Researcher: The binder covers a helical patch, neighbouring strands and the loops beside them on a peptidase inhibitor I78 family protein from Rhodobacterales. It is a nanobody, numbered sequentially along its chain.

The target sequence is MPDTPELCAAEEYQHYIGQPLARLDISTLPEPYRIIAPGMAVTLDHRPERLNISHDAQGIIRRITCG

The starting nanobody is QVQLVESGGGLVQTGGSLRLSCAASGRTDTISIMGWFRQAPGKEREFVSSIILILNKEFYANSVKGRFTISRDNAKNTVYLQMNSLKAEDTAVYYCAADDFVTSRFYDPEEYDYWGQGTQVTVSS

Structure prediction before any mutation:
Amino acid sequence: MPDTPELCAAEEYQHYIGQPLARLDISTLPEPYRIIAPGMAVTLDHRPERLNISHDAQGIIRRITCG
Amino acid sequence: QVQLVESGGGLVQTGGSLRLSCAASGRTDTISIMGWFRQAPGKEREFVSSIILILNKEFYANSVKGRFTISRDNAKNTVYLQMNSLKAEDTAVYYCAADDFVTSRFYDPEEYDYWGQGTQVTVSS
């Protein structure tokens, strides 16, 4: 049962949605993580422990997920 | 789809300076990170420096901190590596690398999809 999306702690970061990416100190993020530019397709290599941070063209965080 | 072209390599004396350039062309709108790796004869390719473009956040290998500076031209997909206080151990082929994703393993060459052909830097005494 321990393979839920919460393994990457994405729920702890949801309050960053709508904020500039620069407000997030990426040096403090749990690893592994990746930062995803707008228009990028997610890869097929789902990793439930990996934190994904998606931003728009203005650098505003729009989605934070595990995968 | 993305081409990286390095320039600026050459022969320089110990203590000297050199500036490398890397120009990206093609489908560059999704490139999120650009950086520099180097490979000396008989050694593995190693991380030198990188920059996250949307943040202008710079990273450096410990061996080059304080001596090398990565920068970018905001109007172009071009990054630079200013190398000061060069040492014999800096002799290597320097490669520009880029990727569509910024990952927590940005120091790992396997995390980069796009590579230039390399430019030789030789530091002599």

How do they meet?

Modeller: CDR3 runs along the target's Y33 to I36 strand, CDR2 covers target L21, A22, I26, H55 and G59, and CDR1 reaches target M40. All structures and outcomes here are computed predictions about that interface, not measurements.

Researcher: Take T30S/I54R. The binder's T30 rests on target M40, and its I54 on target H55 and G59. Does the modelled complex tighten or loosen?

Modeller: It loosens greatly, with no reliable pose. A long, charged arginine may fit poorly where isoleucine sat, but the edits cannot be separated.

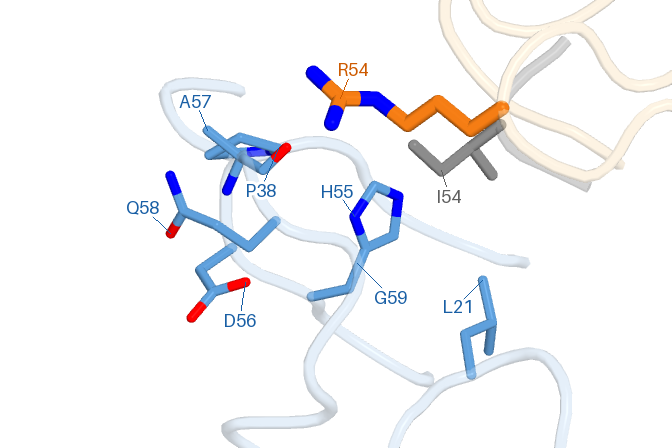
I54R overlaid on the earlier pose near target H55 and G59, with the old side chain gray, the new one orange and target residues blue. Dashes in these pictures mark polar contacts in a single prediction; some don't hold up in repeat predictions, and the text doesn't count them.

Researcher: In L55Y/S104D, L55 touches target L21 and A22, while S104 lies against target E31, P32 and Y33 and hydrogen-bonds to the Y33 backbone. How well does this variant bind?

Modeller: Probably far less well. It has no trustworthy placement, and either edit could be responsible.

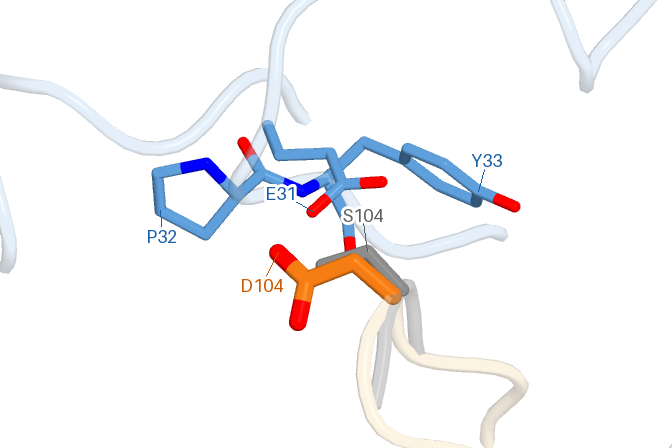
S104D overlaid on the earlier pose beside target E31, P32 and Y33.

Researcher: I52 grazes target I26, and F101 lies on target R34, I36, M40 and T43. Would I52F/F101L hurt the grip?

Modeller: No, predicted binding holds about steady. F52 settles against I26, while L101 loses T43 and the binder's T30 leaves M40. Gain and loss may cancel. The start remains the working design.

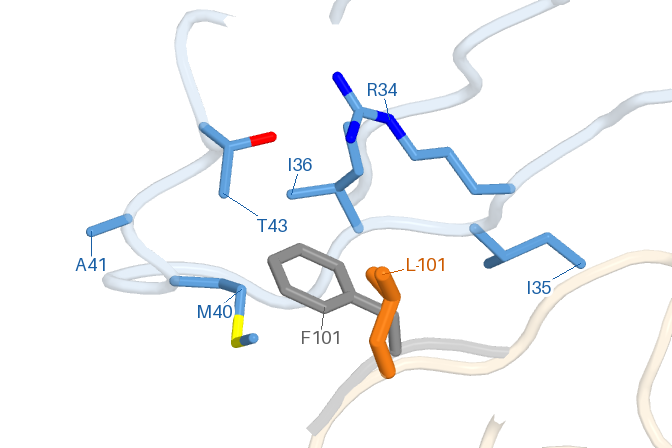
F101L beside target R34, I36, M40 and T43.

Researcher: D100Y/S104D changes the aspartate against target M40 and the serine beside target E31 to Y33. Is the model tighter or looser?

Modeller: Tighter, and this becomes the working design. Y100 still touches M40, and an aromatic ring plausibly suits methionine better than a carboxylate does. D104 keeps the bonds to the Y33 backbone, despite sitting near the like charge of E31. Neither edit can take sole credit.

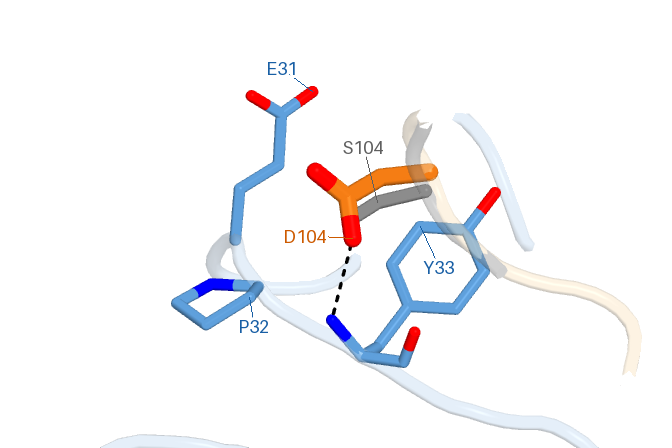
S104D beside target E31, P32 and Y33.

Researcher: L55Y alone replaces the leucine on target L21 and A22. How well does that bind?

Modeller: Probably much less well, with no dependable pose. This hydrophobic helical patch may not accommodate a large ring with a polar tip. L55Y could therefore account for the earlier L55Y/S104D result.

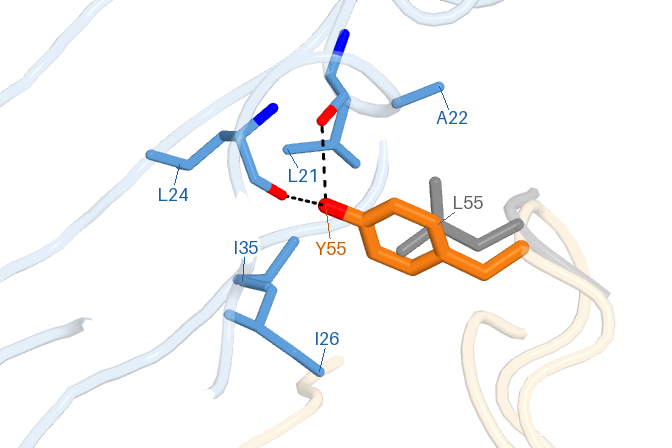
L55Y near target L21, A22 and I26.

Researcher: L55F/F101L changes that leucine and the phenylalanine now on target R34, I36 and T43. Does the grip suffer?

Modeller: Yes, predicted binding weakens. F55 keeps only L21, and L101 only I36. The binder's I54 also leaves target G59, K57 leaves target I26, and D104 loses its backbone-to-backbone bond with Y33. Such scattered losses suggest the whole nanobody shifts.

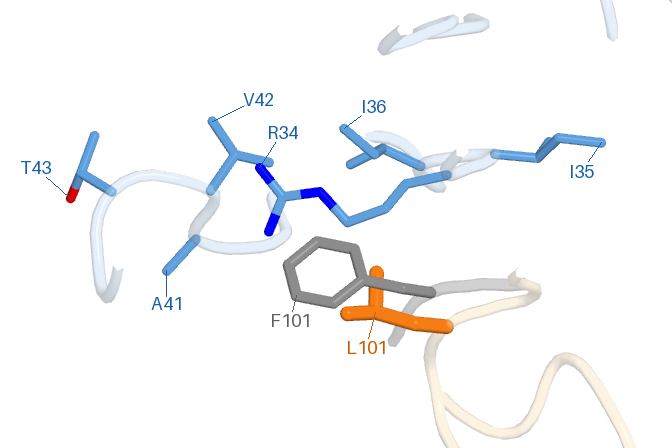
F101L near target R34, I36 and T43.

Researcher: L55V/D104Y shortens the side chain on target L21 and A22 and puts a ring where aspartate meets target E31 to Y33. Does the computed complex tighten or loosen?

Modeller: It loosens sharply, leaving no credible pose. Valine may underfill its site, or tyrosine may crowd the end of the strand.

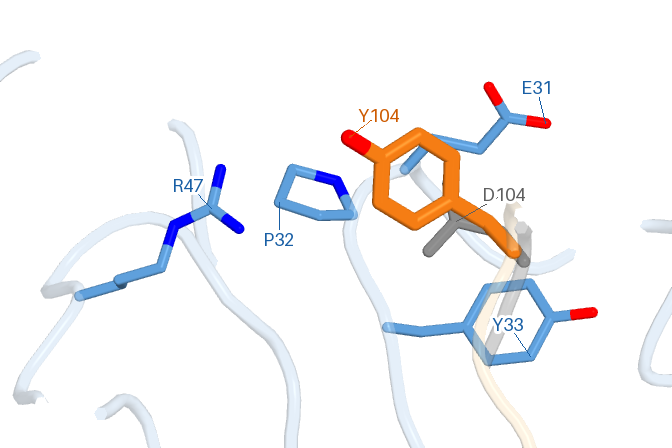
D104Y near target E31, P32 and Y33.

Researcher: T30G/L55F alters the residues on target M40 and on target L21 and A22. How does it bind?

Modeller: Probably far worse, and its placement is uncertain. Glycine removes a packing side chain and may make CDR1 more flexible, adding to any misfit from F55.

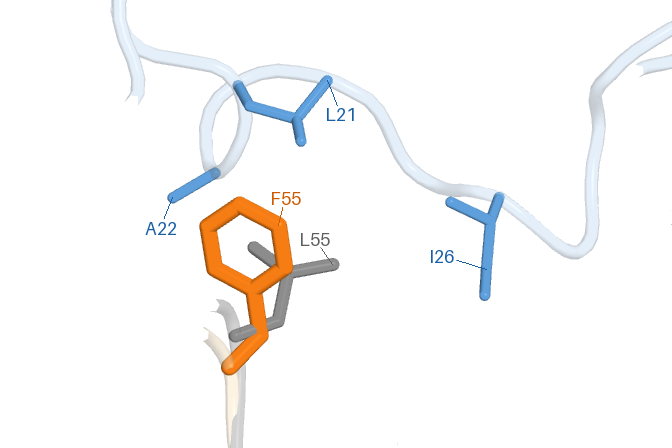
L55F near target L21, A22 and I26.

Researcher: S32 in CDR1 hydrogen-bonds to the backbone of target A37. Would S32E hurt the grip?

Modeller: No, it improves predicted binding and joins the working design. E32 lies against target A37 and H55 and hydrogen-bonds to H55, although the binder's V102 stops packing against target I35. Glutamate's extra length apparently reaches a polar partner that serine cannot.

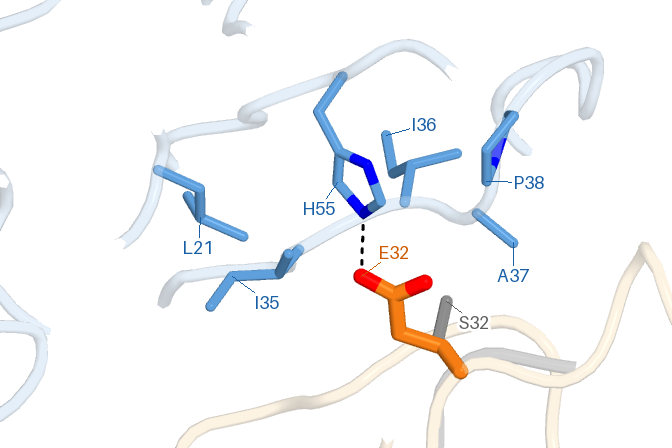
S32E beside target A37 and H55.

Researcher: F101W enlarges the ring on target R34, I36 and T43. Is the modelled complex tighter or looser?

Modeller: Looser. W101 keeps R34 and I36 but loses T43. The bigger ring finds no new partner and may be harder to seat.

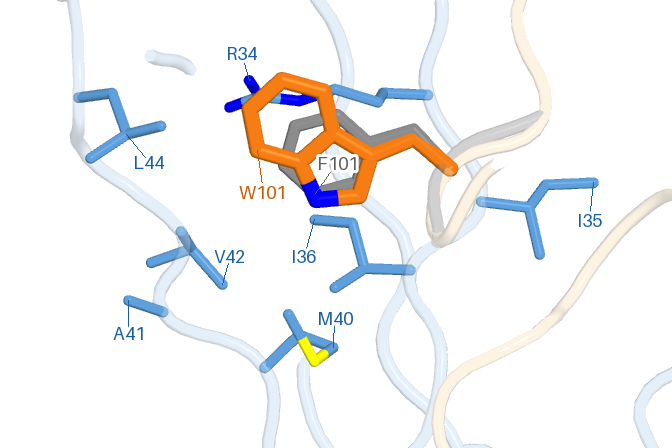
F101W beside target R34 and I36.

Researcher: Y100 rests on target M40, and its backbone now bonds to that of target A37. How is binding after Y100R?

Modeller: Probably weaker. R100 still touches M40 but loses the A37 bond. The binder's T103 leaves target R34, while V102 regains target I35. A charged side chain seems a poorer partner for methionine than a ring.

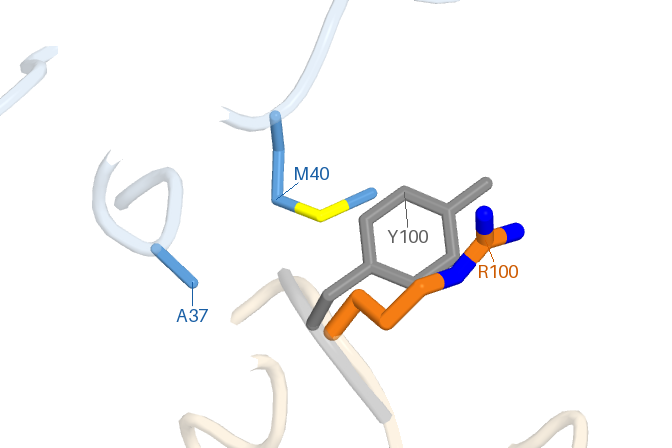
Y100R beside target A37 and M40.

Researcher: I54Y/F101L changes the contacts with target H55 and G59 and with target R34, I36 and T43. Would the grip suffer?

Modeller: Yes, predicted binding falls steeply, with no convincing pose. F101L was tolerated alongside I52F, so suspicion falls on tyrosine's bulk at 54, though that edit is not isolated.

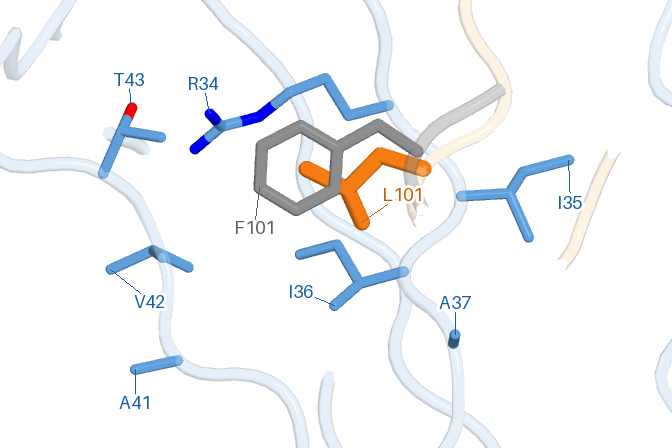
F101L overlaid on the earlier pose near target R34, I36 and T43.

Researcher: F101I/V102A trims the side chain on target R34, I36 and T43, and the valine whose backbone pairs with target I35. Does the model tighten or loosen?

Modeller: It tightens, and both edits enter the working design. I101 keeps R34 and I36, and A102 keeps the backbone bond. The binder's L55 gains target I26 as K57 loses it, and T103 leaves R34. Smaller side chains may let the loop seat better, but the contacts do not show which edit matters.

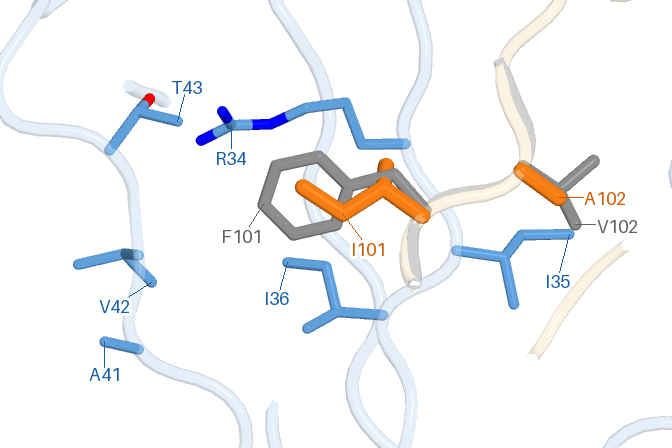
F101I/V102A beside target R34, I35 and I36.

Researcher: Y100D/D104S restores the original residues against target A37 and M40 and against target E31 to Y33. How well does it bind?

Modeller: Probably less well. The hydrogen bonds survive and the binder's T103 regains target R34, but S104 does not touch target P32. This supports Y100 and D104 as a pair, even with E31 nearby.

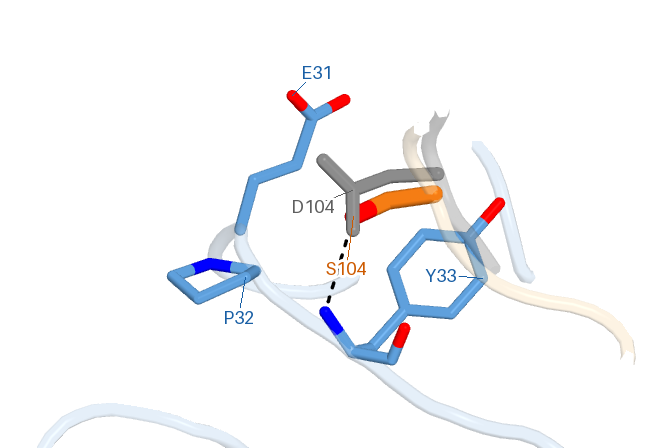
D104S beside target E31, P32 and Y33.

Researcher: I52 just brushes target I26 and I35, and D104 lies along target E31 to Y33. Would I52K/D104N hurt the grip?

Modeller: Yes, predicted binding is much weaker, and no pose is reliable. Asparagine is close to aspartate in shape, so lysine's charge beside two isoleucines is the likelier cause, though unproven.

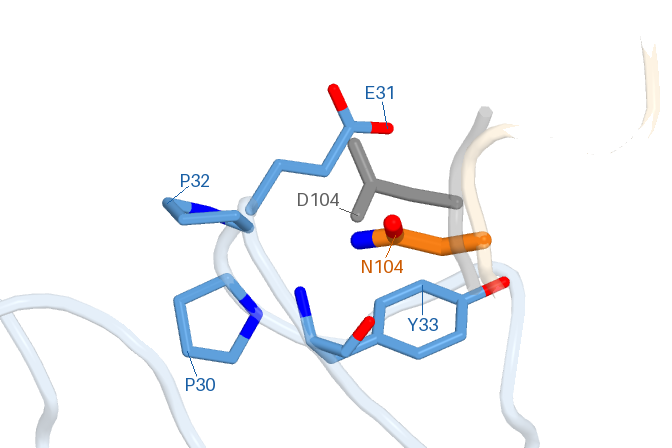
D104N overlaid on the earlier pose near target E31, P32 and Y33.

Researcher: Y100F/D104E removes the hydroxyl from the ring on target M40 and lengthens the acid beside target E31 to Y33. Tighter or looser?

Modeller: Neither; the modelled complex fares about the same, and the working design stays. F100 keeps M40 and the A37 bond, suggesting the hydroxyl is dispensable. E104 still bonds to Y33, though no longer backbone to backbone, and the binder's I101 leaves target I36.

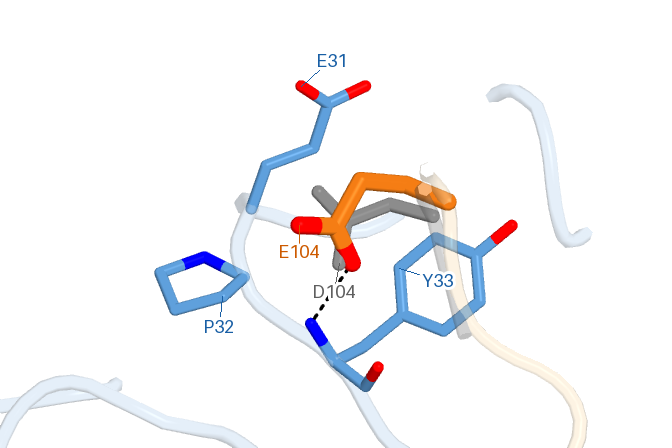
D104E beside target E31, P32 and Y33.

Researcher: L55 now touches target L21, A22 and I26, and A102 pairs with the backbone of target I35. How is binding after L55V/A102I?

Modeller: Probably far weaker. V55 falls short of I26. I102 adds packing against I35, but the binder's E32 loses its own contact there, and I101 leaves target I36. Too little bulk at 55, too much at 102, or both could explain it.

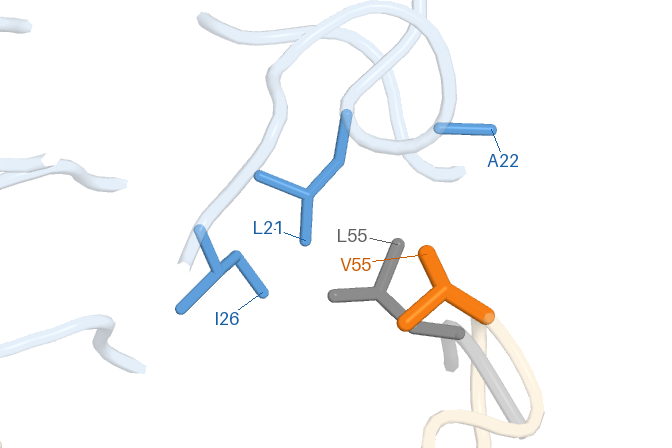
L55V near target L21, A22 and I26.

Researcher: L55F/I101L changes the residues on target L21, A22 and I26 and on target R34 and I36. Does it hurt the grip?

Modeller: Yes, predicted binding weakens greatly. Yet both positions keep their partners, F55 adds target I35, and the binder's K57 and T103 regain target I26 and R34. The contacts do not explain the loss.

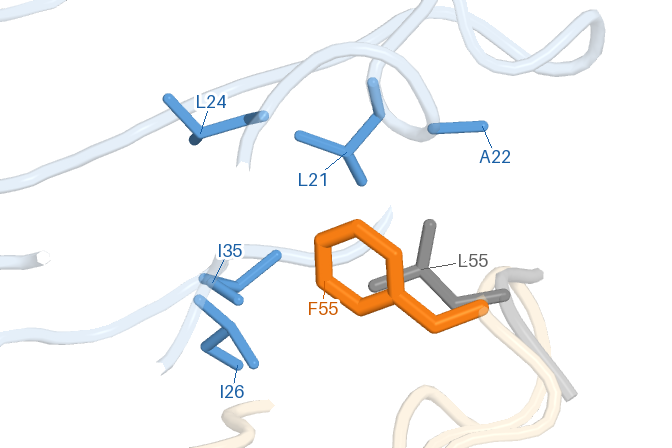
L55F near target L21, A22, I26 and I35.

Researcher: Which design is best overall?

Modeller: The one carrying S32E/D100Y/F101I/V102A/S104D. Its modelled interface is confident, and it is predicted to bind far better than the start.

Its sequence is QVQLVESGGGLVQTGGSLRLSCAASGRTDTIEIMGWFRQAPGKEREFVSSIILILNKEFYANSVKGRFTISRDNAKNTVYLQMNSLKAEDTAVYYCAADYIATDRFYDPEEYDYWGQGTQVTVSS

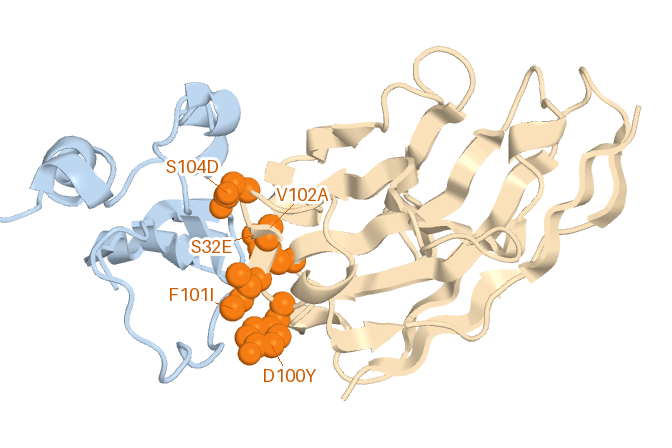
The final complex, with the target pale blue, the binder pale orange and side chains that differ from the start as orange spheres.

Researcher: What does this target want from a binder?

Modeller: The predictions favor a CDR3 whose backbone pairs with target Y33, I35 and A37 through binder positions 104, 102 and 100. They favor an aromatic ring at 100 against target M40, compact isoleucine and alanine at 101 and 102, and an acid at 104, although the evidence for the last three comes mostly from paired edits. In CDR1 they favor glutamate at 32 to reach target H55, with T30 kept against M40. In CDR2 they favor I54 on target H55 and G59, and leucine at 55 on target L21, A22 and I26, since every variant replacing that leucine does worse.

They disfavor tyrosine at 55, arginine at 100 and tryptophan at 101, each seen alone. Less certainly, they argue against phenylalanine or valine at 55, large side chains at 54 and lysine at 52.